Q: The target is a bacterial ABM domain-containing protein: MTYGCIVSMKTTPGSRDEVVAILLGAADGLPAAGCDAYVVGLADDDDVTIWVTEVWRSKEHHDASLELPEARAAMGKAMPLLTGEFTKQELAIAGGLGL

The starting binder is a nanobody: EVQLVESGGGLVQPGGSLTLSCAASGSIGSFNAMAWYRQAPGKKRELVAGILDDGTISYADSVKGRFTISRDNAKNSVYLQMNSLRAEDTAVYYCAVIDLLEYKITHWGQGTLVTVSS

Here is the predicted structure of the unmutated complex.
Amino acid sequence: MTYGCIVSMKTTPGSRDEVVAILLGAADGLPAAGCDAYVVGLADDDDVTIWVTEVWRSKEHHDASLELPEARAAMGKAMPLLTGEFTKQELAIAGGLGL
Amino acid sequence: EVQLVESGGGLVQPGGSLTLSCAASGSIGSFNAMAWYRQAPGKKRELVAGILDDGTISYADSVKGRFTISRDNAKNSVYLQMNSLRAEDTAVYYCAVIDLLEYKITHWGQGTLVTVSS
């Protein structure tokens, strides 16, 4: 089953661009891990919220990717820049343009 | 039903050292981080240091070089060695477990007070 999720996170003030750079810098290995889309967005109503939309071959591919050394390193770099306020919505992907 | 028990807080002079310990009373699962947060009077709680279950370490800039985090996965315990303490390190320190799959803090400790005063 093609898996999707939409994640929000909040940064400490002034840190949003740095976290975006960390997330995008870690994205190079995601296609090989089974990621079909990885979209990082900036909320338009504040300066601390980042939204990430992801599409994966399966939930198992997504969950396994979080154990990759590159993903773990990105988590460590980003952690002190984040407030701990997260949301996550999981999706069964019905299809989409560009997929 | 996991409980986090902190210890090691106290009163210390500037330049001194303390070691904080936190033990989980049961299984915290896999794919987590254990972390120390602190809250000074009138301020928001902030991350001090975190350590993932694979040993990946993260520090706030304000403590880098002075504090060292470590964990013992077999004991579900995390430690914070605090050296070269300053007055601005005075806070209640909280142990936390972060579930990295669910993207949330699942457990908080009750906190241990660290006071740095001459």

How does it sit?

A: Structures and outcomes here are all computed, each effect resting on a prediction of the interface rather than a measurement. Numbering is sequential along each chain.

The binder's CDR1 and CDR2 loops lie against target helices, with binder D53 and D54 forming salt bridges to target R72. Framework L47 covers target M79 and P80, while CDR3 reaches the target's strands.

Q: Binder F31 rests against target L66, E67 and R72, and binder L52 against target R72 and M75. Would F31N+L52I be a gain or a loss for binding?

A: A predicted loss. No reliable pose emerges, so contacts cannot explain it.

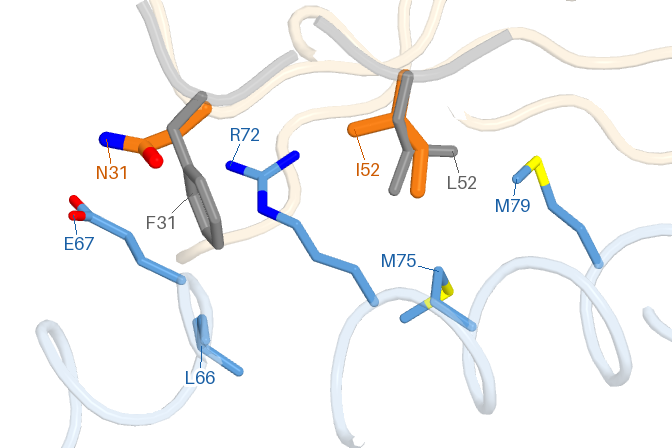
F31N+L52I near target L66, E67, R72 and M75, with old side chains gray, new ones orange and target residues blue. In every panel, a dashed line is a polar contact in that particular model; the text counts only contacts that most of the models share.

Q: Binder D53 and D54 pair with target R72, and binder Y59 grazes target P80. What happens to binding with D53S+D54S+Y59V?

A: It is predicted to stay put. In a different pose, the serines lie by target M79 and V59 has no lasting contact. That arrangement may offset the lost salt bridges.

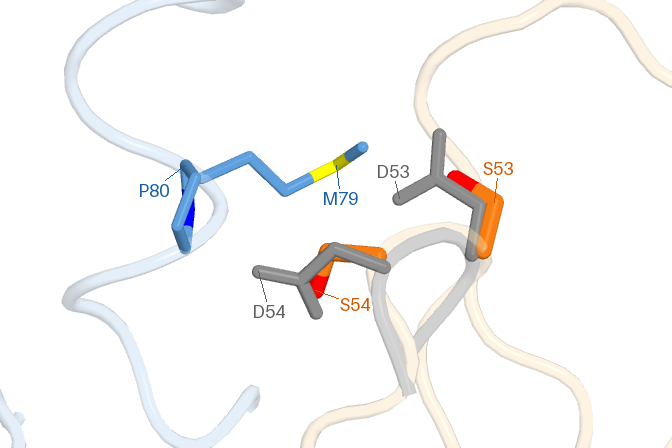
D53S+D54S near target M79 and P80, with the old binder laid onto the new pose.

Q: In CDR1, S30 has no regular partner and A33 brushes target M79. How would S30R+A33V change engagement?

A: Modelled engagement is about unchanged, so the starting design stays. R30 forms a salt bridge with target E67 and V33 meets target M79, but binder F31 leaves target R72, perhaps cancelling any benefit.

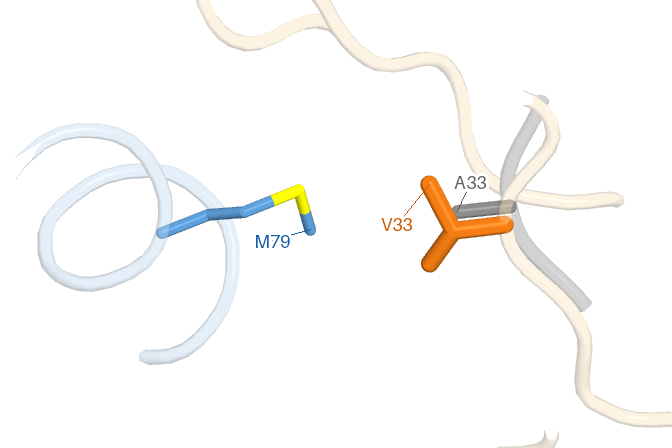
A33V beside target M79.

Q: CDR2's I57 has no stable contact, and CDR3's Y103 lies on target V7, F86 and K88. Could I57L+Y103F boost affinity?

A: Yes, the predicted boost is large, making this the best design so far. L57 only skims target G76, while F103 contacts target V7, M9 and F86. Losing the hydroxyl may suit the ring to this nonpolar patch, though neither replacement is isolated.

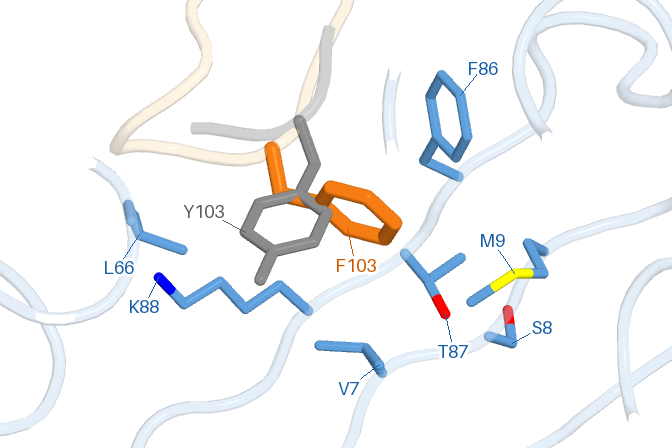
Y103F among target V7, M9, F86 and K88.

Q: Binder L52 now touches target M75. Binder L101 meets target D63 and hydrogen-bonds through its backbone to target K88. Suppose L52I+L101I were added. Would this be a poorer binder?

A: Yes, far poorer by prediction. Isoleucine branches nearer the backbone and might fit badly at either site, but there is no dependable pose to check.

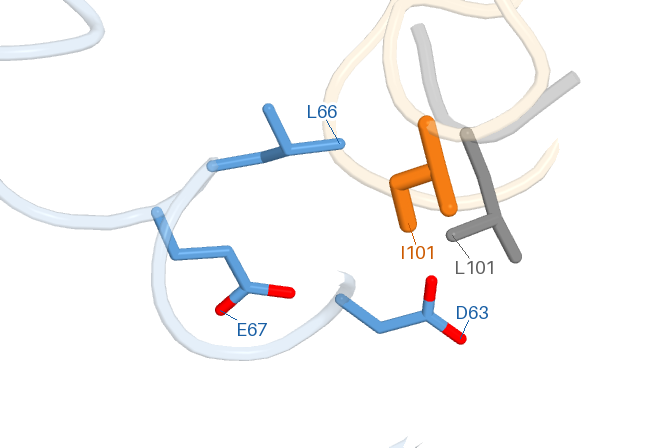
L101I near target D63, L66 and E67.

Q: Binder D54 pairs with target R72, S58 hydrogen-bonds to target G76's backbone, and F103 covers the nonpolar patch. Would D54S+S58G+F103L be a gain or a loss?

A: A large predicted loss. The pose shifts: S54 loses the salt bridge, G58 merely grazes target P80, and L103 misses target M9. Shrinking these side chains together probably loosens several anchors.

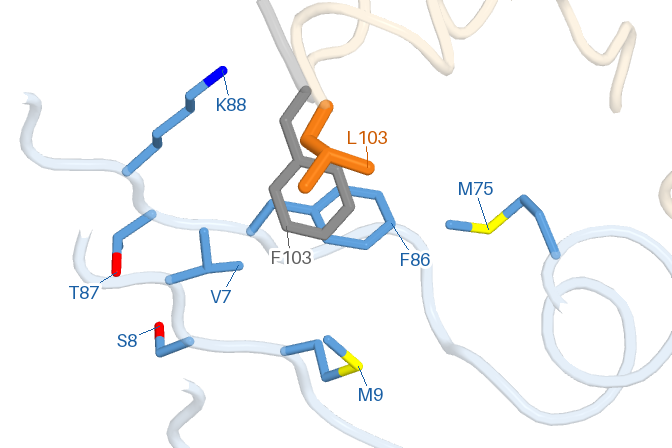
F103L near target V7, M9 and F86.

Q: Binder T56 skims target R72 and G76, while L101 meets target D63 and K88. What happens with T56Q+L101Y?

A: Predicted binding goes down. Q56 hydrogen-bonds to target A73's backbone and Y101 to target E67, but the backbone bond to target K88 disappears. Binder L52 and F103 also lose target M75 and V7 respectively, suggesting that the new bonds cost nonpolar packing.

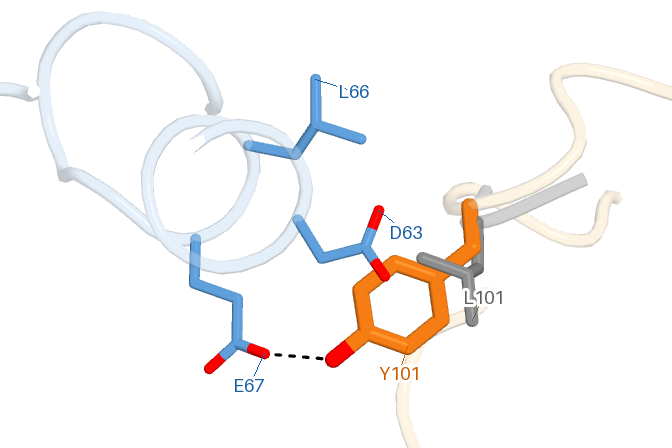
L101Y beside target D63, L66 and E67.

Q: Binder F31 lies against target L66, E67 and R72, S58 against target G76 and M79, and L101 against target D63. How would F31N+S58A+L101I change engagement?

A: It strengthens modelled engagement and becomes the best design so far. N31 hydrogen-bonds to target E67 and R72, plausibly suiting those charged neighbours. A58 gives up a hydrogen bond but adds target P80, while I101 adds target L66 and keeps the backbone bond. Credit cannot be divided, but with F31N and L101I tolerated here, L52I becomes the suspect in their earlier losses.

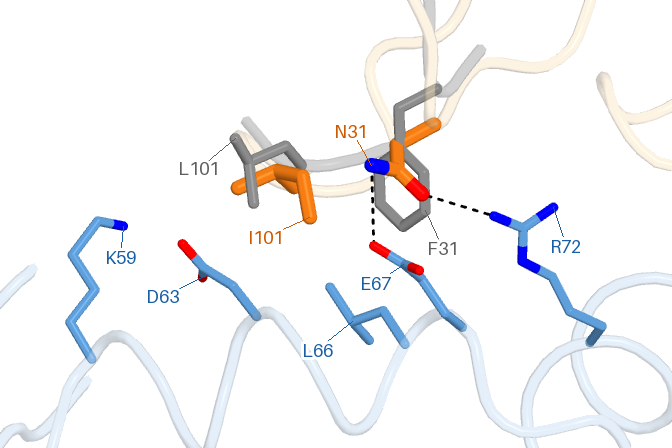
F31N+L101I near target D63, L66, E67 and R72.

Q: Binder D54 still pairs with target R72, and CDR3's K104 brushes target F86. Could D54Q+K104V boost affinity?

A: No, predicted binding falls sharply. Neutral Q54 only grazes target E67 and R72, V104 has no lasting contact, and the pose shifts. Losing the salt bridge may be responsible, despite a new one between binder E102 and target K88.

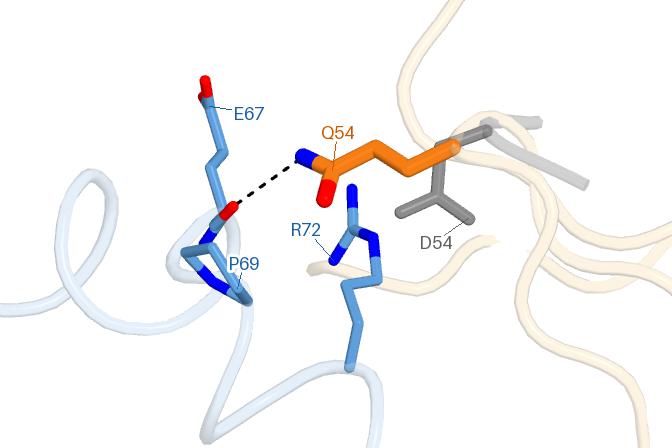
D54Q near target E67, P69 and R72.

Q: Binder G50 skims target M79, A58 sits against target G76, M79 and P80, and F103 covers the nonpolar patch. Would G50I+A58E+F103D make a poorer binder?

A: Yes, a much poorer one is predicted. I50 meets target M79 and E58 trades that residue for target K77, while D103 hardly reaches the patch. A short, charged side chain is probably a poor substitute for the ring there.

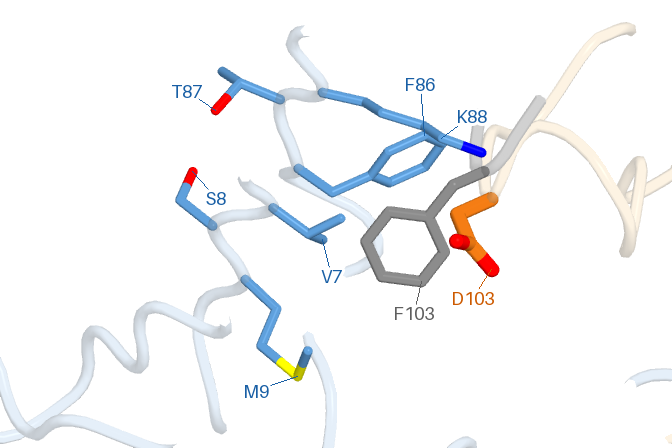
F103D near target V7, M9, F86 and K88.

Q: Binder L57 and Y59 lightly touch target G76 and P80, flanking the closely seated A58. Would L57Y+A58D+Y59I be a gain or a loss?

A: A large computed loss, with no trustworthy pose. Aspartate may be costly to bury against that helix, but no contacts confirm this.

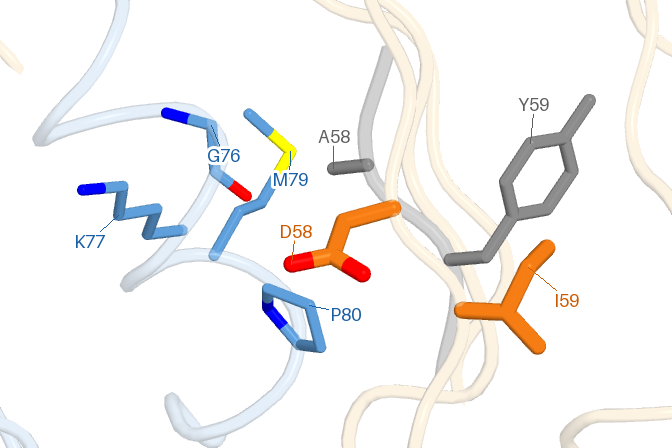
A58D+Y59I near target G76, K77, M79 and P80.

Q: Binder N31 hydrogen-bonds to target E67 and R72, and F103 contacts target V7, M9, F86 and K88. What happens with N31L+F103L?

A: Binding is expected to drop. L31 touches target E67 without those bonds, and L103 keeps only target V7 and F86. Lost polarity and shorter reach, respectively, may both matter.

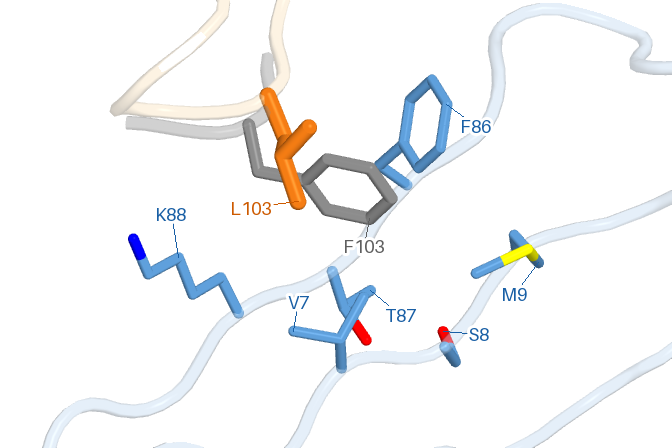
F103L beside target V7, M9, F86 and K88.

Q: Binder S30 lacks a steady partner, while D54 holds target R72. How would S30R+D54P change engagement?

A: It greatly weakens predicted engagement. R30 just brushes target E67 and R72, and P54 makes no stable contact. Since S30R appeared in a neutral design earlier, suspicion falls on proline, which removes the charge and constrains the loop.

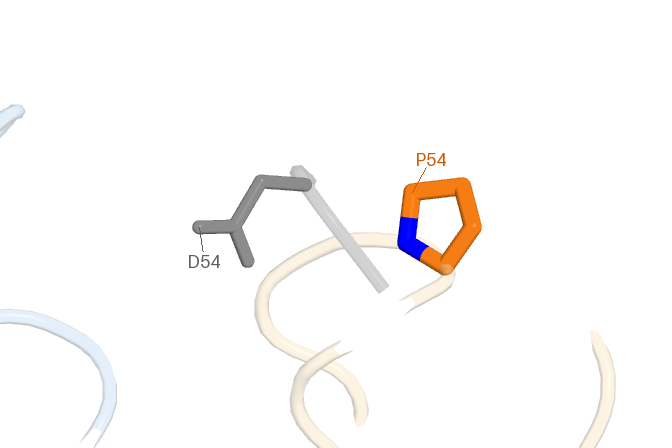
D54P with the old binder laid onto the new pose and no target residue close enough to draw.

Q: Binder N31 bonds to target E67 and R72, I101 rests on target D63 and L66, and F103 reaches target M9. Could N31Y+I101Y+F103Y boost affinity?

A: No, computed binding drops steeply. Y101 gains a hydrogen bond to target E67, but Y31 loses asparagine's bonds and Y103 misses target M9. The bulkier tyrosines may prevent close seating.

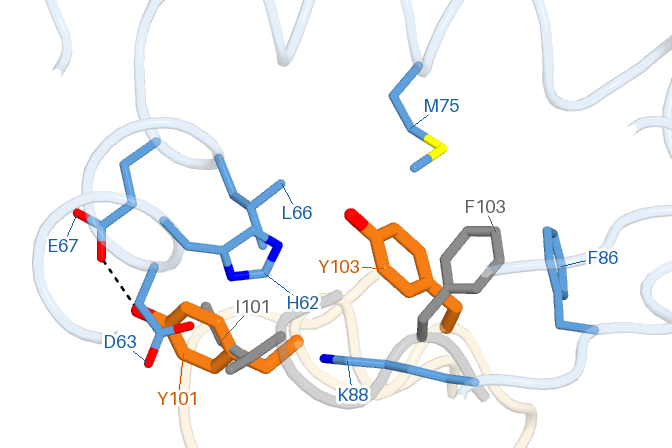
I101Y+F103Y near target D63, L66, E67, F86 and K88.

Q: Starting from those same contacts at binder N31 and F103, suppose N31S+F103Y were present. Would binding be poorer?

A: Yes, by prediction. S31 bonds to target E67 but seems too short for target R72. Y103 gains target L66 yet again misses target M9. Either could contribute.

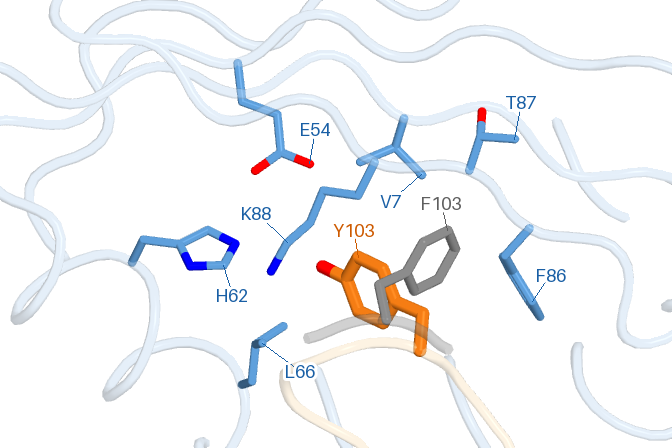
F103Y among target V7, L66, F86 and K88.

Q: Binder A33 and L57 graze target M79 and G76 respectively, and binder E102 sits near the like-charged target E90. Would A33F+L57I+E102D be a gain or a loss?

A: A predicted loss. I57 has no steady partner and D102 skims target K88. F33 presses against target M79, while binder A58 loses that residue and L52 loses target M75, so the ring may displace its neighbours.

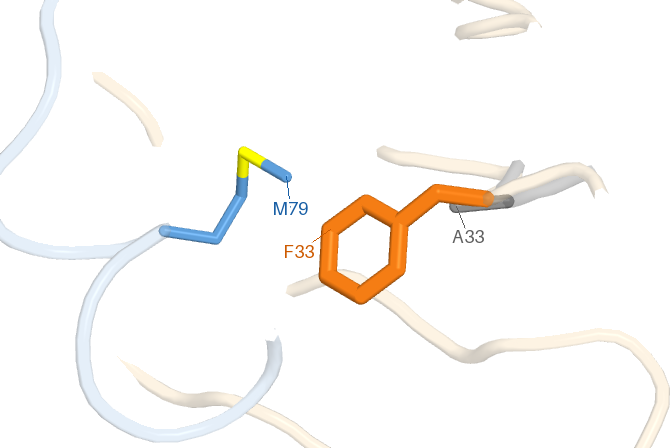
A33F beside target M79.

Q: Binder I101 lies against target D63 and L66, with E102 near target E90. What happens with I101H+E102Y?

A: Predicted binding goes far down. H101 keeps isoleucine's partners and Y102 leans on target K88, but binder F103 loses target V7 and M9. The new rings may pull it out of place.

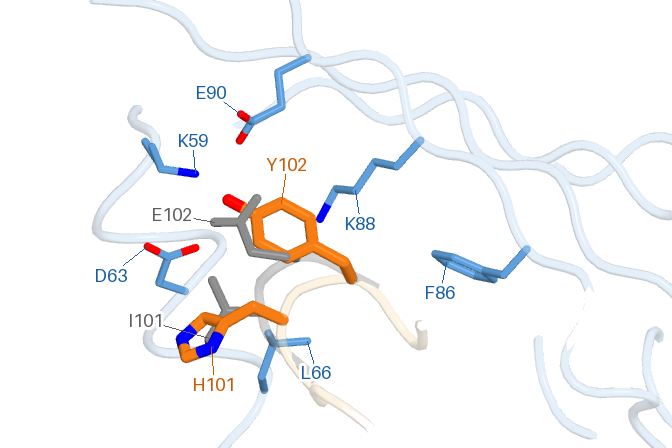
I101H+E102Y near target D63, L66, K88 and E90.

Q: Which design is best overall?

A: The one carrying F31N+I57L+S58A+L101I+Y103F, with a confidently modelled interface and far better predicted binding than the start: EVQLVESGGGLVQPGGSLTLSCAASGSIGSNNAMAWYRQAPGKKRELVAGILDDGTLAYADSVKGRFTISRDNAKNSVYLQMNSLRAEDTAVYYCAVIDLIEFKITHWGQGTLVTVSS

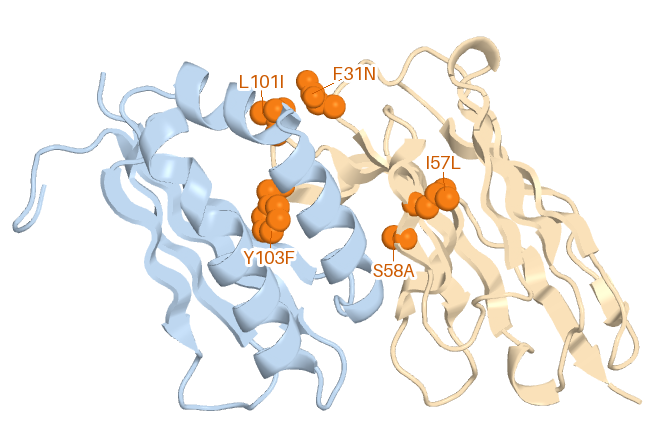
The final complex, with the target pale blue, the binder pale orange and side chains that differ from the start as orange spheres.

Q: What does this target want from a binder?

A: Replacements came in groups, so individual preferences are inferred. The predictions favor phenylalanine at binder 103, reaching target V7, M9 and F86, and an aliphatic residue at 101, against target D63 and L66 with its backbone bonded to target K88. Around target R72 they favor binder N31 and the acidic D53 and D54. Along target M75 to P80, they favor nonpolar binder L47, L52 and L100, with a small residue at 58.

They disfavor designs with isoleucine at binder 52, acids at 58 or 103, rings at 33 or 101, and usually those lacking D54. Extra contacts tend not to help when they disturb this packing.